Scientist: A phenylalanine sits on a strand at this site, between a leucine and an aspartate. It belongs to our target, the FDX-ACB domain of the phenylalanine--tRNA ligase beta subunit from Bacillus cereus.

The target sequence: PRFPSMTRDMAVVVTKETKAGEMKQVIAEAGGELLKDVTLFDLYEGEKMEEGKKSLAFSMTYFDAERTLTDEEVTEAHNRVLTTVEEKFGAELR

The starting antibody Fv: VH: QVQLQQSGPRLVRPSQTLSLTCAISGDSVSAKYQGWSWIRQSPSRGLEWLGRTRLYFEWQNDYAVSVKSRITVNPDTSRNQFTLQLNSVTPEDTALYYCARLDLLQGAFDIWGQGTLVTVSS VL: QSALTQPASVSGSPGQSITISCTGTSSNIGFFDFVSWYQQHPDKAPKVLLYEVDKRASGVSSRFSGSKSGNTASLTISGLQAEDQADYHCSSLGSNSQWVFGGGTKLTVL

Predicted starting complex, target first:
Amino acid sequence: PRFPSMTRDMAVVVTKETKAGEMKQVIAEAGGELLKDVTLFDLYEGEKMEEGKKSLAFSMTYFDAERTLTDEEVTEAHNRVLTTVEEKFGAELR
Amino acid sequence: QVQLQQSGPRLVRPSQTLSLTCAISGDSVSAKYQGWSWIRQSPSRGLEWLGRTRLYFEWQNDYAVSVKSRITVNPDTSRNQFTLQLNSVTPEDTALYYCARLDLLQGAFDIWGQGTLVTVSS
Amino acid sequence: QSALTQPASVSGSPGQSITISCTGTSSNIGFFDFVSWYQQHPDKAPKVLLYEVDKRASGVSSRFSGSKSGNTASLTISGLQAEDQADYHCSSLGSNSQWVFGGGTKLTVL
């Protein structure tokens, strides 16, 4: 991109039945136009997790083709993502 | 320029512990989006990921199922390096061992050490 | 047995194109877009060529391209050159943070 991007991540604990692909789509929608990339970079279902749970970690990249974003507007978009994921999936933020 | 420099013994006796060190320059072992990995290579098994350590909220390790009971990968922030310890080795552990940086956002091992051929033999 | 299946060998003549396949499962290649490809010349460490299925690492020729369909990823090398003769490995993230590799493919340029 022509202008700097900002990256934020989100790590959540969810039930094993939670579909990461559905969560990725919800994240993309909730982040709006500023959110340009959503990457699931970790999925852990091993024995160290609470019974019936798994951990998902996503990286979100925010930028605009025409300008540099402020930290405040990225934080607002990212908080909307966090809240939406908590509400729709019962996710516990880490 | 990021570089990984390996060191450690080339001959280990059966039942002993294989220990290797990977020194990092140009990056930090504590870097947020990096995992620090060990991968080995043999003619019979090809490349085989063994495990990694990374800092994400806290130090976390992930190990291949095949070696999980015998492996430890430890970061050393004061020396900016990480180590492999593989316990109770057998001749089946003879291989060319690499350390590698896993870039978590790219999902790729983008920087490799030069490799250390380790022979497990009496 | 490697978690990802590659042909043991492929060959091609200078100037031709070849494709190397890498087949996994719905738990690795079919689920994650973290598919990467490595070139390894004799006595050298592997060098990353592609990441995220089709993105080229810095300094890698545009002759190298990648794709994925279902559980199979592919590396295509166009305009084969003698220097392309090497081993090629694929890798993917799998569940439980298990990183997996293919068995490798020896490319011979005739």

How should I read the comparisons?

Colleague: Every structure and binding outcome here is predicted, and none is measured. HC and LC mark the antibody's heavy and light chains, each numbered sequentially. Every design is built on the best so far, the working design, and compared with it.

Scientist: What does HC Y56K + LC F32L + LC F34W do?

Colleague: It underperforms in silico. Aromatic rings give way to lysine in CDR-H2 and leucine in CDR-L1, while another CDR-L1 ring grows. Neither this design nor the start docks reliably, so contacts offer no explanation.

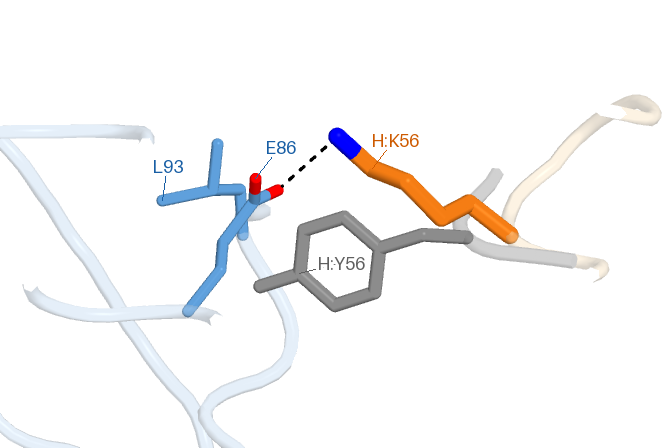
HC Y56K near target Glu86 and Leu93, old binder laid onto the new pose, with the old side chain gray, the new one orange and target residues blue. Here and below, any dashes link polar atoms that lie close in one sampled model; the discussion ignores those that don't recur across predictions.

Scientist: And HC Y33R + LC N96W?

Colleague: That is a poorer predicted binder. It adds positive charge to CDR-H1 and bulk to CDR-L3, and the antibody's placement stays uncertain.

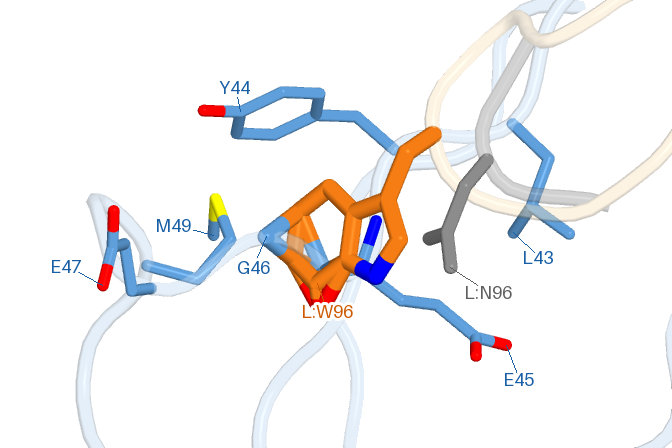
LC N96W with target Leu43, Tyr44 and Glu45.

Scientist: What about HC Y33R + LC S95T?

Colleague: The modelled interaction gets weaker, again without a dependable pose. The CDR-L3 change adds only a methyl group, which casts suspicion on the arginine, but neither pairing isolates it.

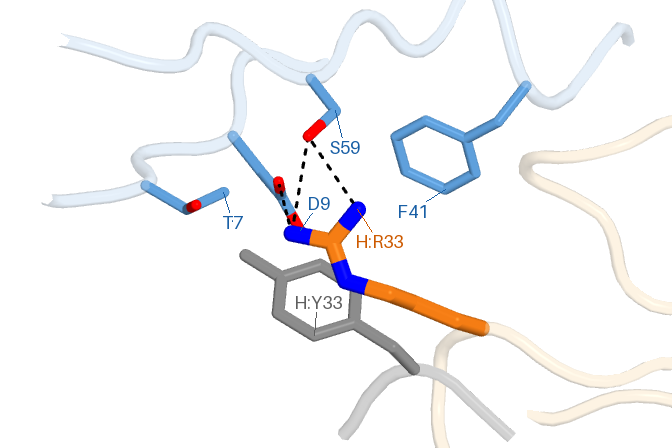
HC Y33R with target Asp9 and Phe41.

Scientist: How does HC L104G fare?

Colleague: It is expected to be a weaker binder. Glycine removes a hydrophobic side chain from CDR-H3 and allows more backbone freedom, but the docking is too uncertain to say which matters.

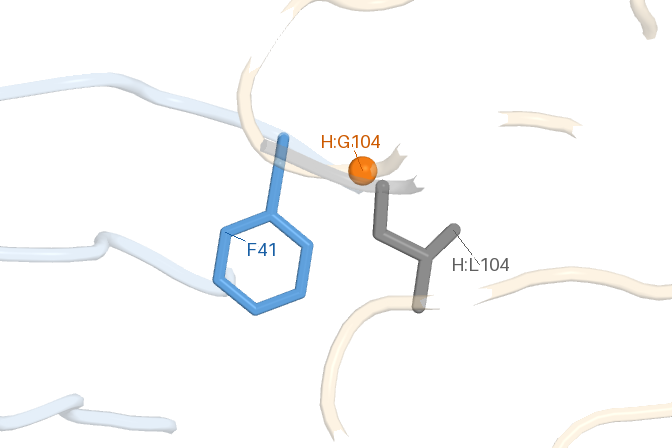
HC L104G with target Phe41.

Scientist: And HC R52V + HC L105G?

Colleague: It underperforms in silico, so the start remains the working design. CDR-H2 loses a charge and CDR-H3 a leucine, with no settled interface to interpret.

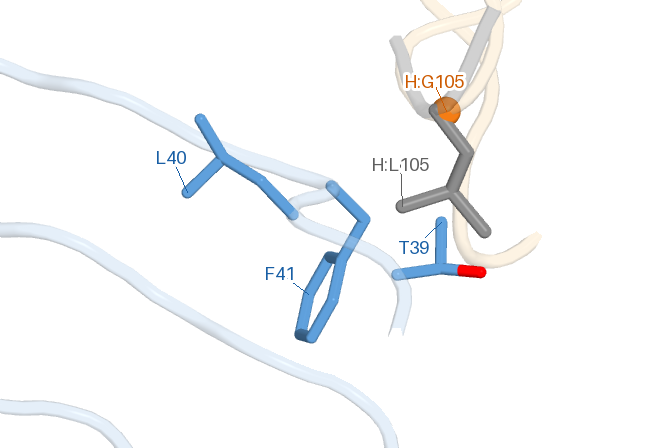
HC L105G near target Thr39, Leu40 and Phe41, old binder laid onto the new pose.

Scientist: What happens with HC Q60L?

Colleague: The modelled interaction gets far stronger, and this becomes the working design. With glutamine at this CDR-H2 position the antibody has no clear placement; with leucine it docks, the new side chain resting against target Tyr44. A nonpolar group probably suits that ring better than a polar amide does.

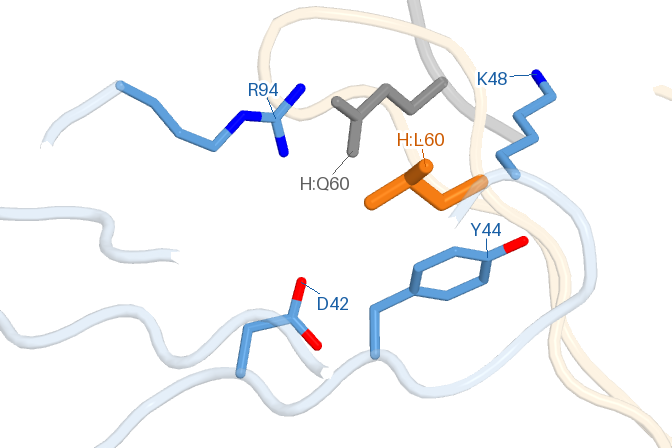
HC Q60L with target Asp42, Tyr44, Lys48 and Arg94.

Scientist: From there, what about HC R54K + HC Y56W + LC F32V?

Colleague: That is a far poorer predicted binder, and the pose becomes unreliable. In the working design, HC Arg54 forms a salt bridge with target Asp42 and a hydrogen bond to the backbone of target Leu43. HC Tyr56 lies against target Ala11, Phe41 and Ala57, while LC Phe32 grazes target Leu40. Lysine may not reproduce arginine's bonding geometry, and tryptophan may crowd its patch, but the effects cannot be separated.

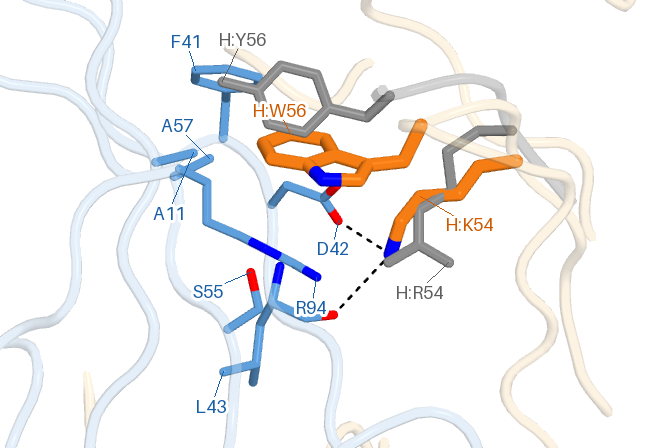
HC Y56W + HC R54K with target Ala11, Phe41, Asp42 and Leu43.

Scientist: And HC R54H alone?

Colleague: It is expected to be a weaker binder. Histidine only brushes target Asp42, and both the salt bridge and the backbone hydrogen bond disappear. Being shorter and mostly neutral, it seems to lack the reach and charge this spot needs.

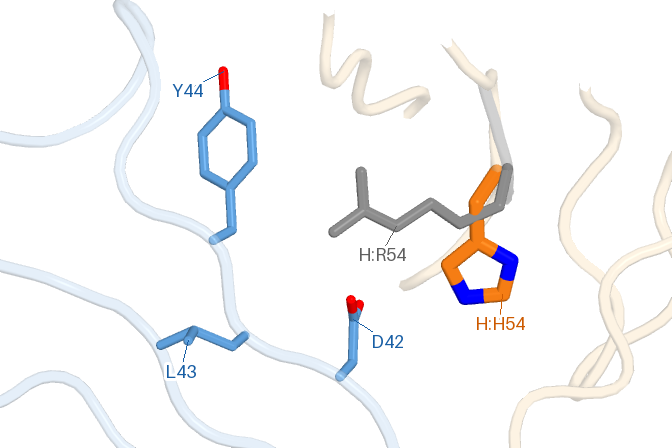
HC R54H with target Asp42, Leu43 and Tyr44.

Scientist: How about HC Y56F + HC L104G?

Colleague: It outperforms the working design in silico, and both substitutions carry forward. HC Phe56 keeps tyrosine's packing against target Ala11, Phe41 and Ala57 and adds target Asp42, so the hydroxyl looks dispensable. HC Leu104 leans on target Phe41, whereas glycine just skims it and target Leu40. Elsewhere, LC Phe32 gains packing against target Leu43.

The same glycine is unfavorable in the starting design. Perhaps it lets the light chain settle closer once the antibody docks, or perhaps the phenylalanine outweighs its cost.

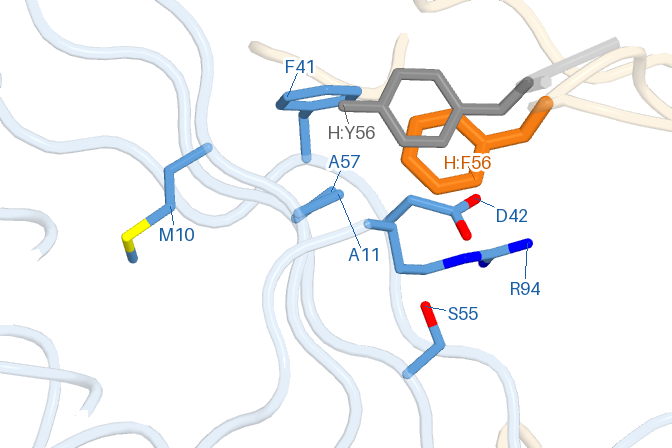
HC Y56F with target Ala11, Phe41, Asp42 and Ala57.

Scientist: What does LC N96G do?

Colleague: It gives a better predicted binder and is kept. The asparagine's backbone in CDR-L3 hydrogen-bonds to target Glu45, while glycine makes only marginal contact there, so the contacts don't explain the gain. Glycine might relieve strain in the loop, since it tolerates unusual backbone angles.

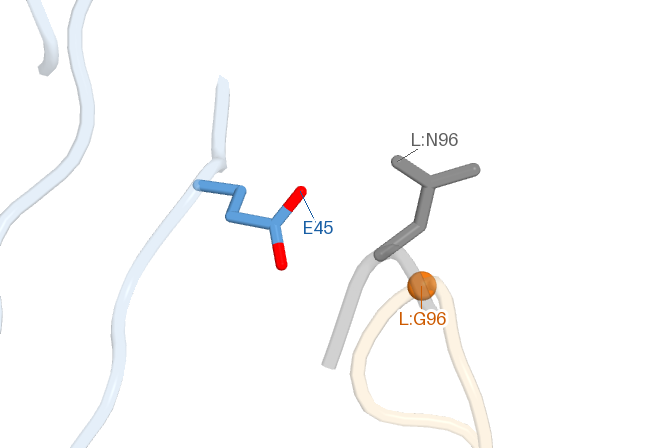
LC N96G with target Glu45.

Scientist: And HC Y33L + HC F56I + HC L60F?

Colleague: The modelled interaction gets much weaker, with no trustworthy pose left. HC Tyr33 in the working design hydrogen-bonds to target Asp9 and packs against it and target Phe41. HC Phe56 also meets that phenylalanine, and HC Leu60 meets target Tyr44. Replacing both rings around target Phe41 with branched side chains plausibly spoils the fit, though HC Phe60 could contribute.

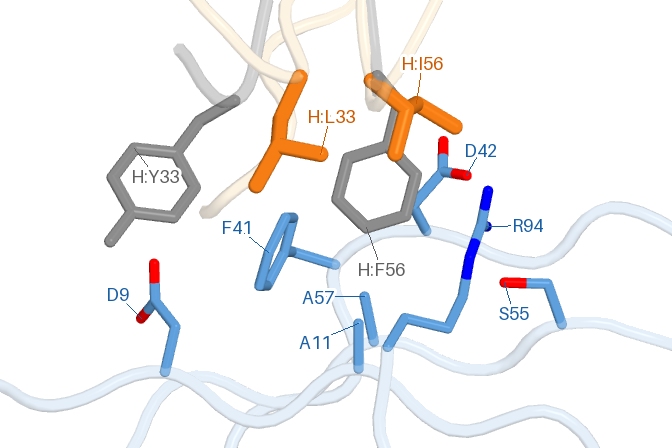
HC F56I + HC Y33L near target Asp9, Ala11 and Phe41, the variant laid onto the earlier design's pose.

Scientist: What about HC Y33A + HC L60F + HC G104Y?

Colleague: It underperforms badly in silico and no longer docks convincingly. Alanine cannot supply HC Tyr33's hydrogen bond to target Asp9 or its broad contact with target Phe41. Rings also replace the leucine beside target Tyr44 and the glycine near target Leu40 and Phe41, where room may be limited. Any of these could be responsible.

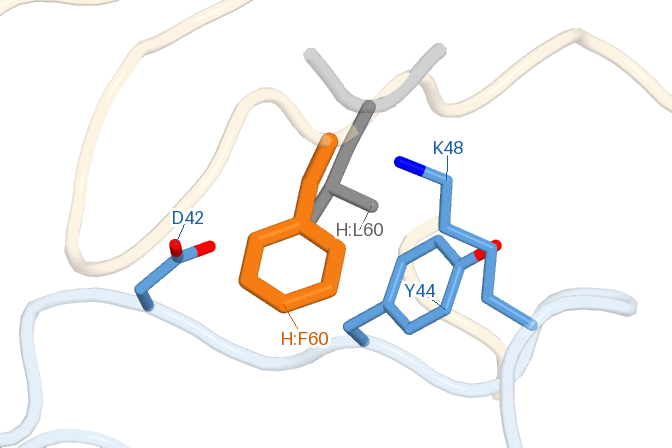
HC L60F with target Asp42, Tyr44 and Lys48.

Scientist: How does HC R54L fare?

Colleague: It is expected to be a far weaker binder. This substitution alone unsettles the pose. Leucine's side chain can neither pair with target Asp42 nor donate a hydrogen bond to the backbone of target Leu43. Together with the histidine result, that suggests arginine is a polar anchor for the interface.

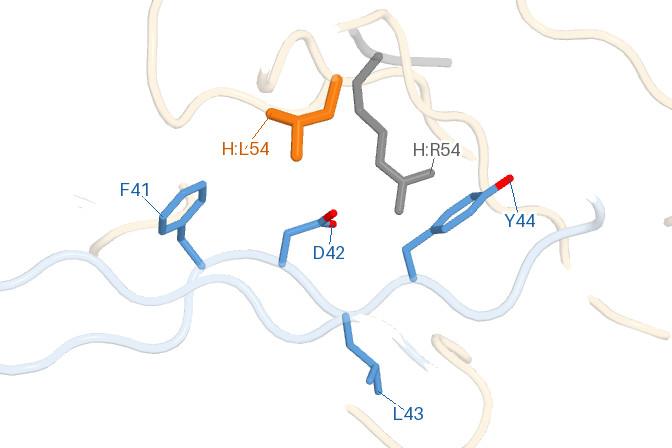
HC R54L with target Phe41, Asp42 and Leu43.

Scientist: And LC F31A + LC F32Y + LC S95D?

Colleague: The modelled interaction gets stronger, and all three join the working design. LC Tyr32 retains phenylalanine's packing against target Leu40 and Leu43 and also reaches target Ala20 on a helix. LC Ala31 and LC Asp95 lightly touch target Gly21 and Glu45 respectively, where their predecessors have no consistent contact.

Nearby, LC Leu93 now meets target Leu43, LC Ser97 hydrogen-bonds to that residue's backbone, and the backbone of LC Gly96 bonds to target Glu45. The benefit may come from a better seated CDR-L3, though no one substitution can claim it.

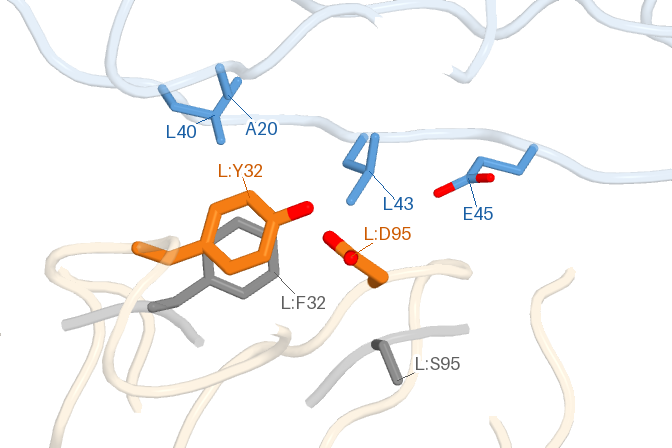
LC F32Y + LC S95D with target Ala20, Leu40, Leu43 and Glu45.

Scientist: What happens with HC L60Y + LC F34Q?

Colleague: That is expected to be a stronger binder, and both carry forward. HC Tyr60 keeps leucine's contact with target Tyr44, adds packing against target Lys48 and hydrogen-bonds to target Arg94. LC Gln34 trades phenylalanine's packing against target Leu40 for a hydrogen bond to its backbone. LC Glu52 also gains a salt bridge with target Lys24, and LC Ser97 a bond to the backbone of target Glu45. Together the substitutions seem to satisfy more polar groups around the hydrophobic center.

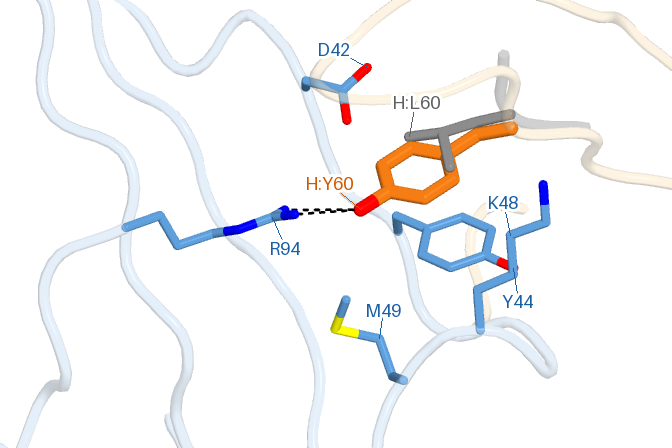
HC L60Y with target Tyr44, Lys48 and Arg94.

Scientist: And HC Y60T + LC L93K?

Colleague: It is a much poorer predicted binder. Threonine still meets target Tyr44 but loses target Lys48 and Arg94. LC Lys93 hardly reaches target Leu43, where leucine packs, and LC Tyr32 loses its packing against target Ala20 and Leu40. A charge beside that hydrophobic patch and a shortened HC side chain could both be costly.

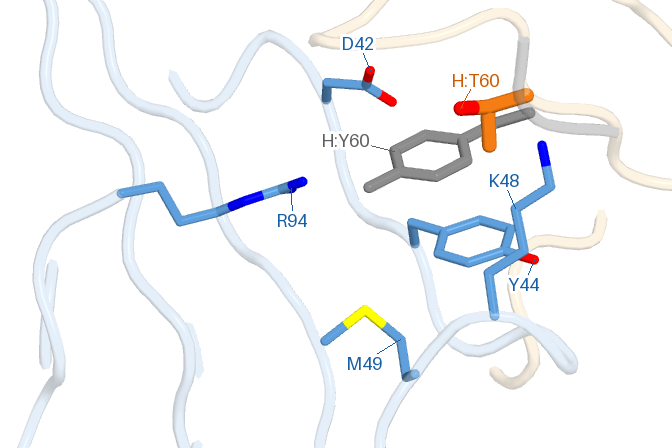
HC Y60T with target Tyr44, Lys48 and Arg94.

Scientist: What does HC W59E do?

Colleague: Predicted binding is about the same, so the tryptophan stays. Either residue hydrogen-bonds to target Lys48 through its own backbone, which may be why such different side chains are tolerated. Nearby packing reshuffles: HC Phe56 loses target Ala11 and Ala57, while HC Phe57 exchanges target Arg94 for target Phe41 and Ala57.

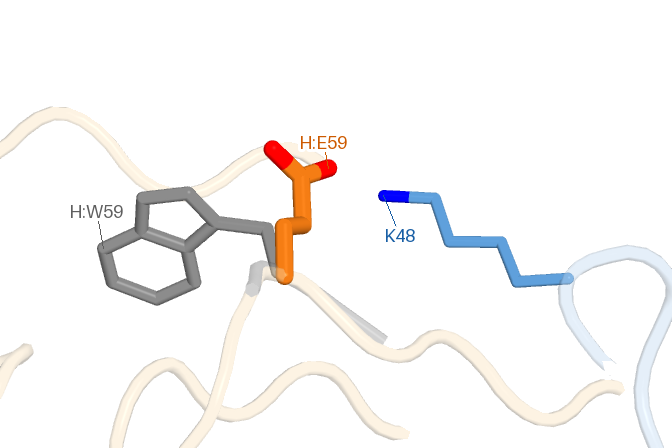
HC W59E with target Lys48.

Scientist: How about HC Y60R?

Colleague: The modelled interaction is essentially unchanged, and the tyrosine stays. Arginine preserves packing against target Tyr44, and replaces tyrosine's other contacts with a salt bridge to target Asp42 and a hydrogen bond to target Ser55. However, it brings positive charge close to target Arg94, and HC Glu58 loses its salt bridge with target Lys48. The gains and losses appear to cancel.

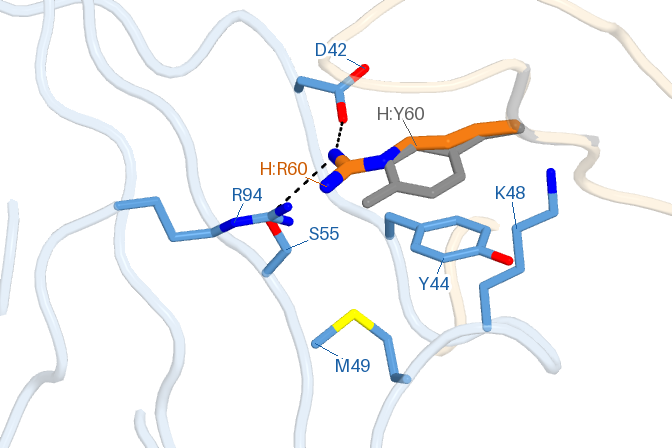
HC Y60R with target Asp42, Tyr44, Ser55 and Arg94.

Scientist: Which design ranks highest overall?

Colleague: The one carrying HC Y56F + HC Q60Y + HC L104G and LC F31A + LC F32Y + LC F34Q + LC S95D + LC N96G. It is a far better predicted binder than the start, with a confidently modelled interface.

Its sequence: VH: QVQLQQSGPRLVRPSQTLSLTCAISGDSVSAKYQGWSWIRQSPSRGLEWLGRTRLFFEWYNDYAVSVKSRITVNPDTSRNQFTLQLNSVTPEDTALYYCARLDGLQGAFDIWGQGTLVTVSS VL: QSALTQPASVSGSPGQSITISCTGTSSNIGAYDQVSWYQQHPDKAPKVLLYEVDKRASGVSSRFSGSKSGNTASLTISGLQAEDQADYHCSSLGDGSQWVFGGGTKLTVL

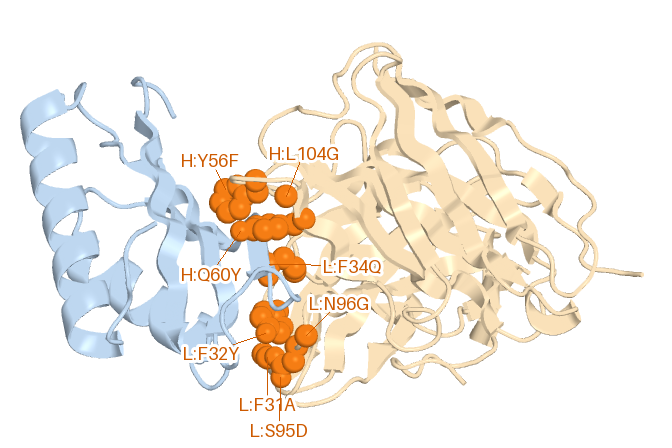
The whole final complex, target pale blue and binder pale orange, with side chains that differ from the start as orange spheres.

Scientist: So what does this target want from a binder?

Colleague: The predictions favor covering the hydrophobic side chains of the target strand from Leu40 to Tyr44 while hydrogen-bonding to its backbone. Target Phe41 is surrounded by the rings of HC Tyr33 and HC Phe56, along with HC Leu105. Beside them, HC position 54 favors arginine, which engages both target Asp42 and the backbone of target Leu43. HC position 60 favors a side chain that packs against target Tyr44: leucine serves, and tyrosine or arginine adds polar contacts.

On the light chain, the models favor LC Tyr32 and LC Leu93 against target Leu43, LC Gln34 and LC Ser97 bonding to the target backbone, and glycine at LC position 96. Complementary charges line the rim: HC Lys32 with target Asp9, HC Glu58 with target Lys48, LC Asp33 and LC Glu52 with target Lys24, and LC Lys55 with target Asp37.

The clearest things to avoid are replacing HC Arg54 and leaving glutamine at HC position 60. With less certainty, because those substitutions come in groups, the predictions also disfavor removing the rings around target Phe41, putting phenylalanine or threonine at HC position 60, and placing a lysine against target Leu43.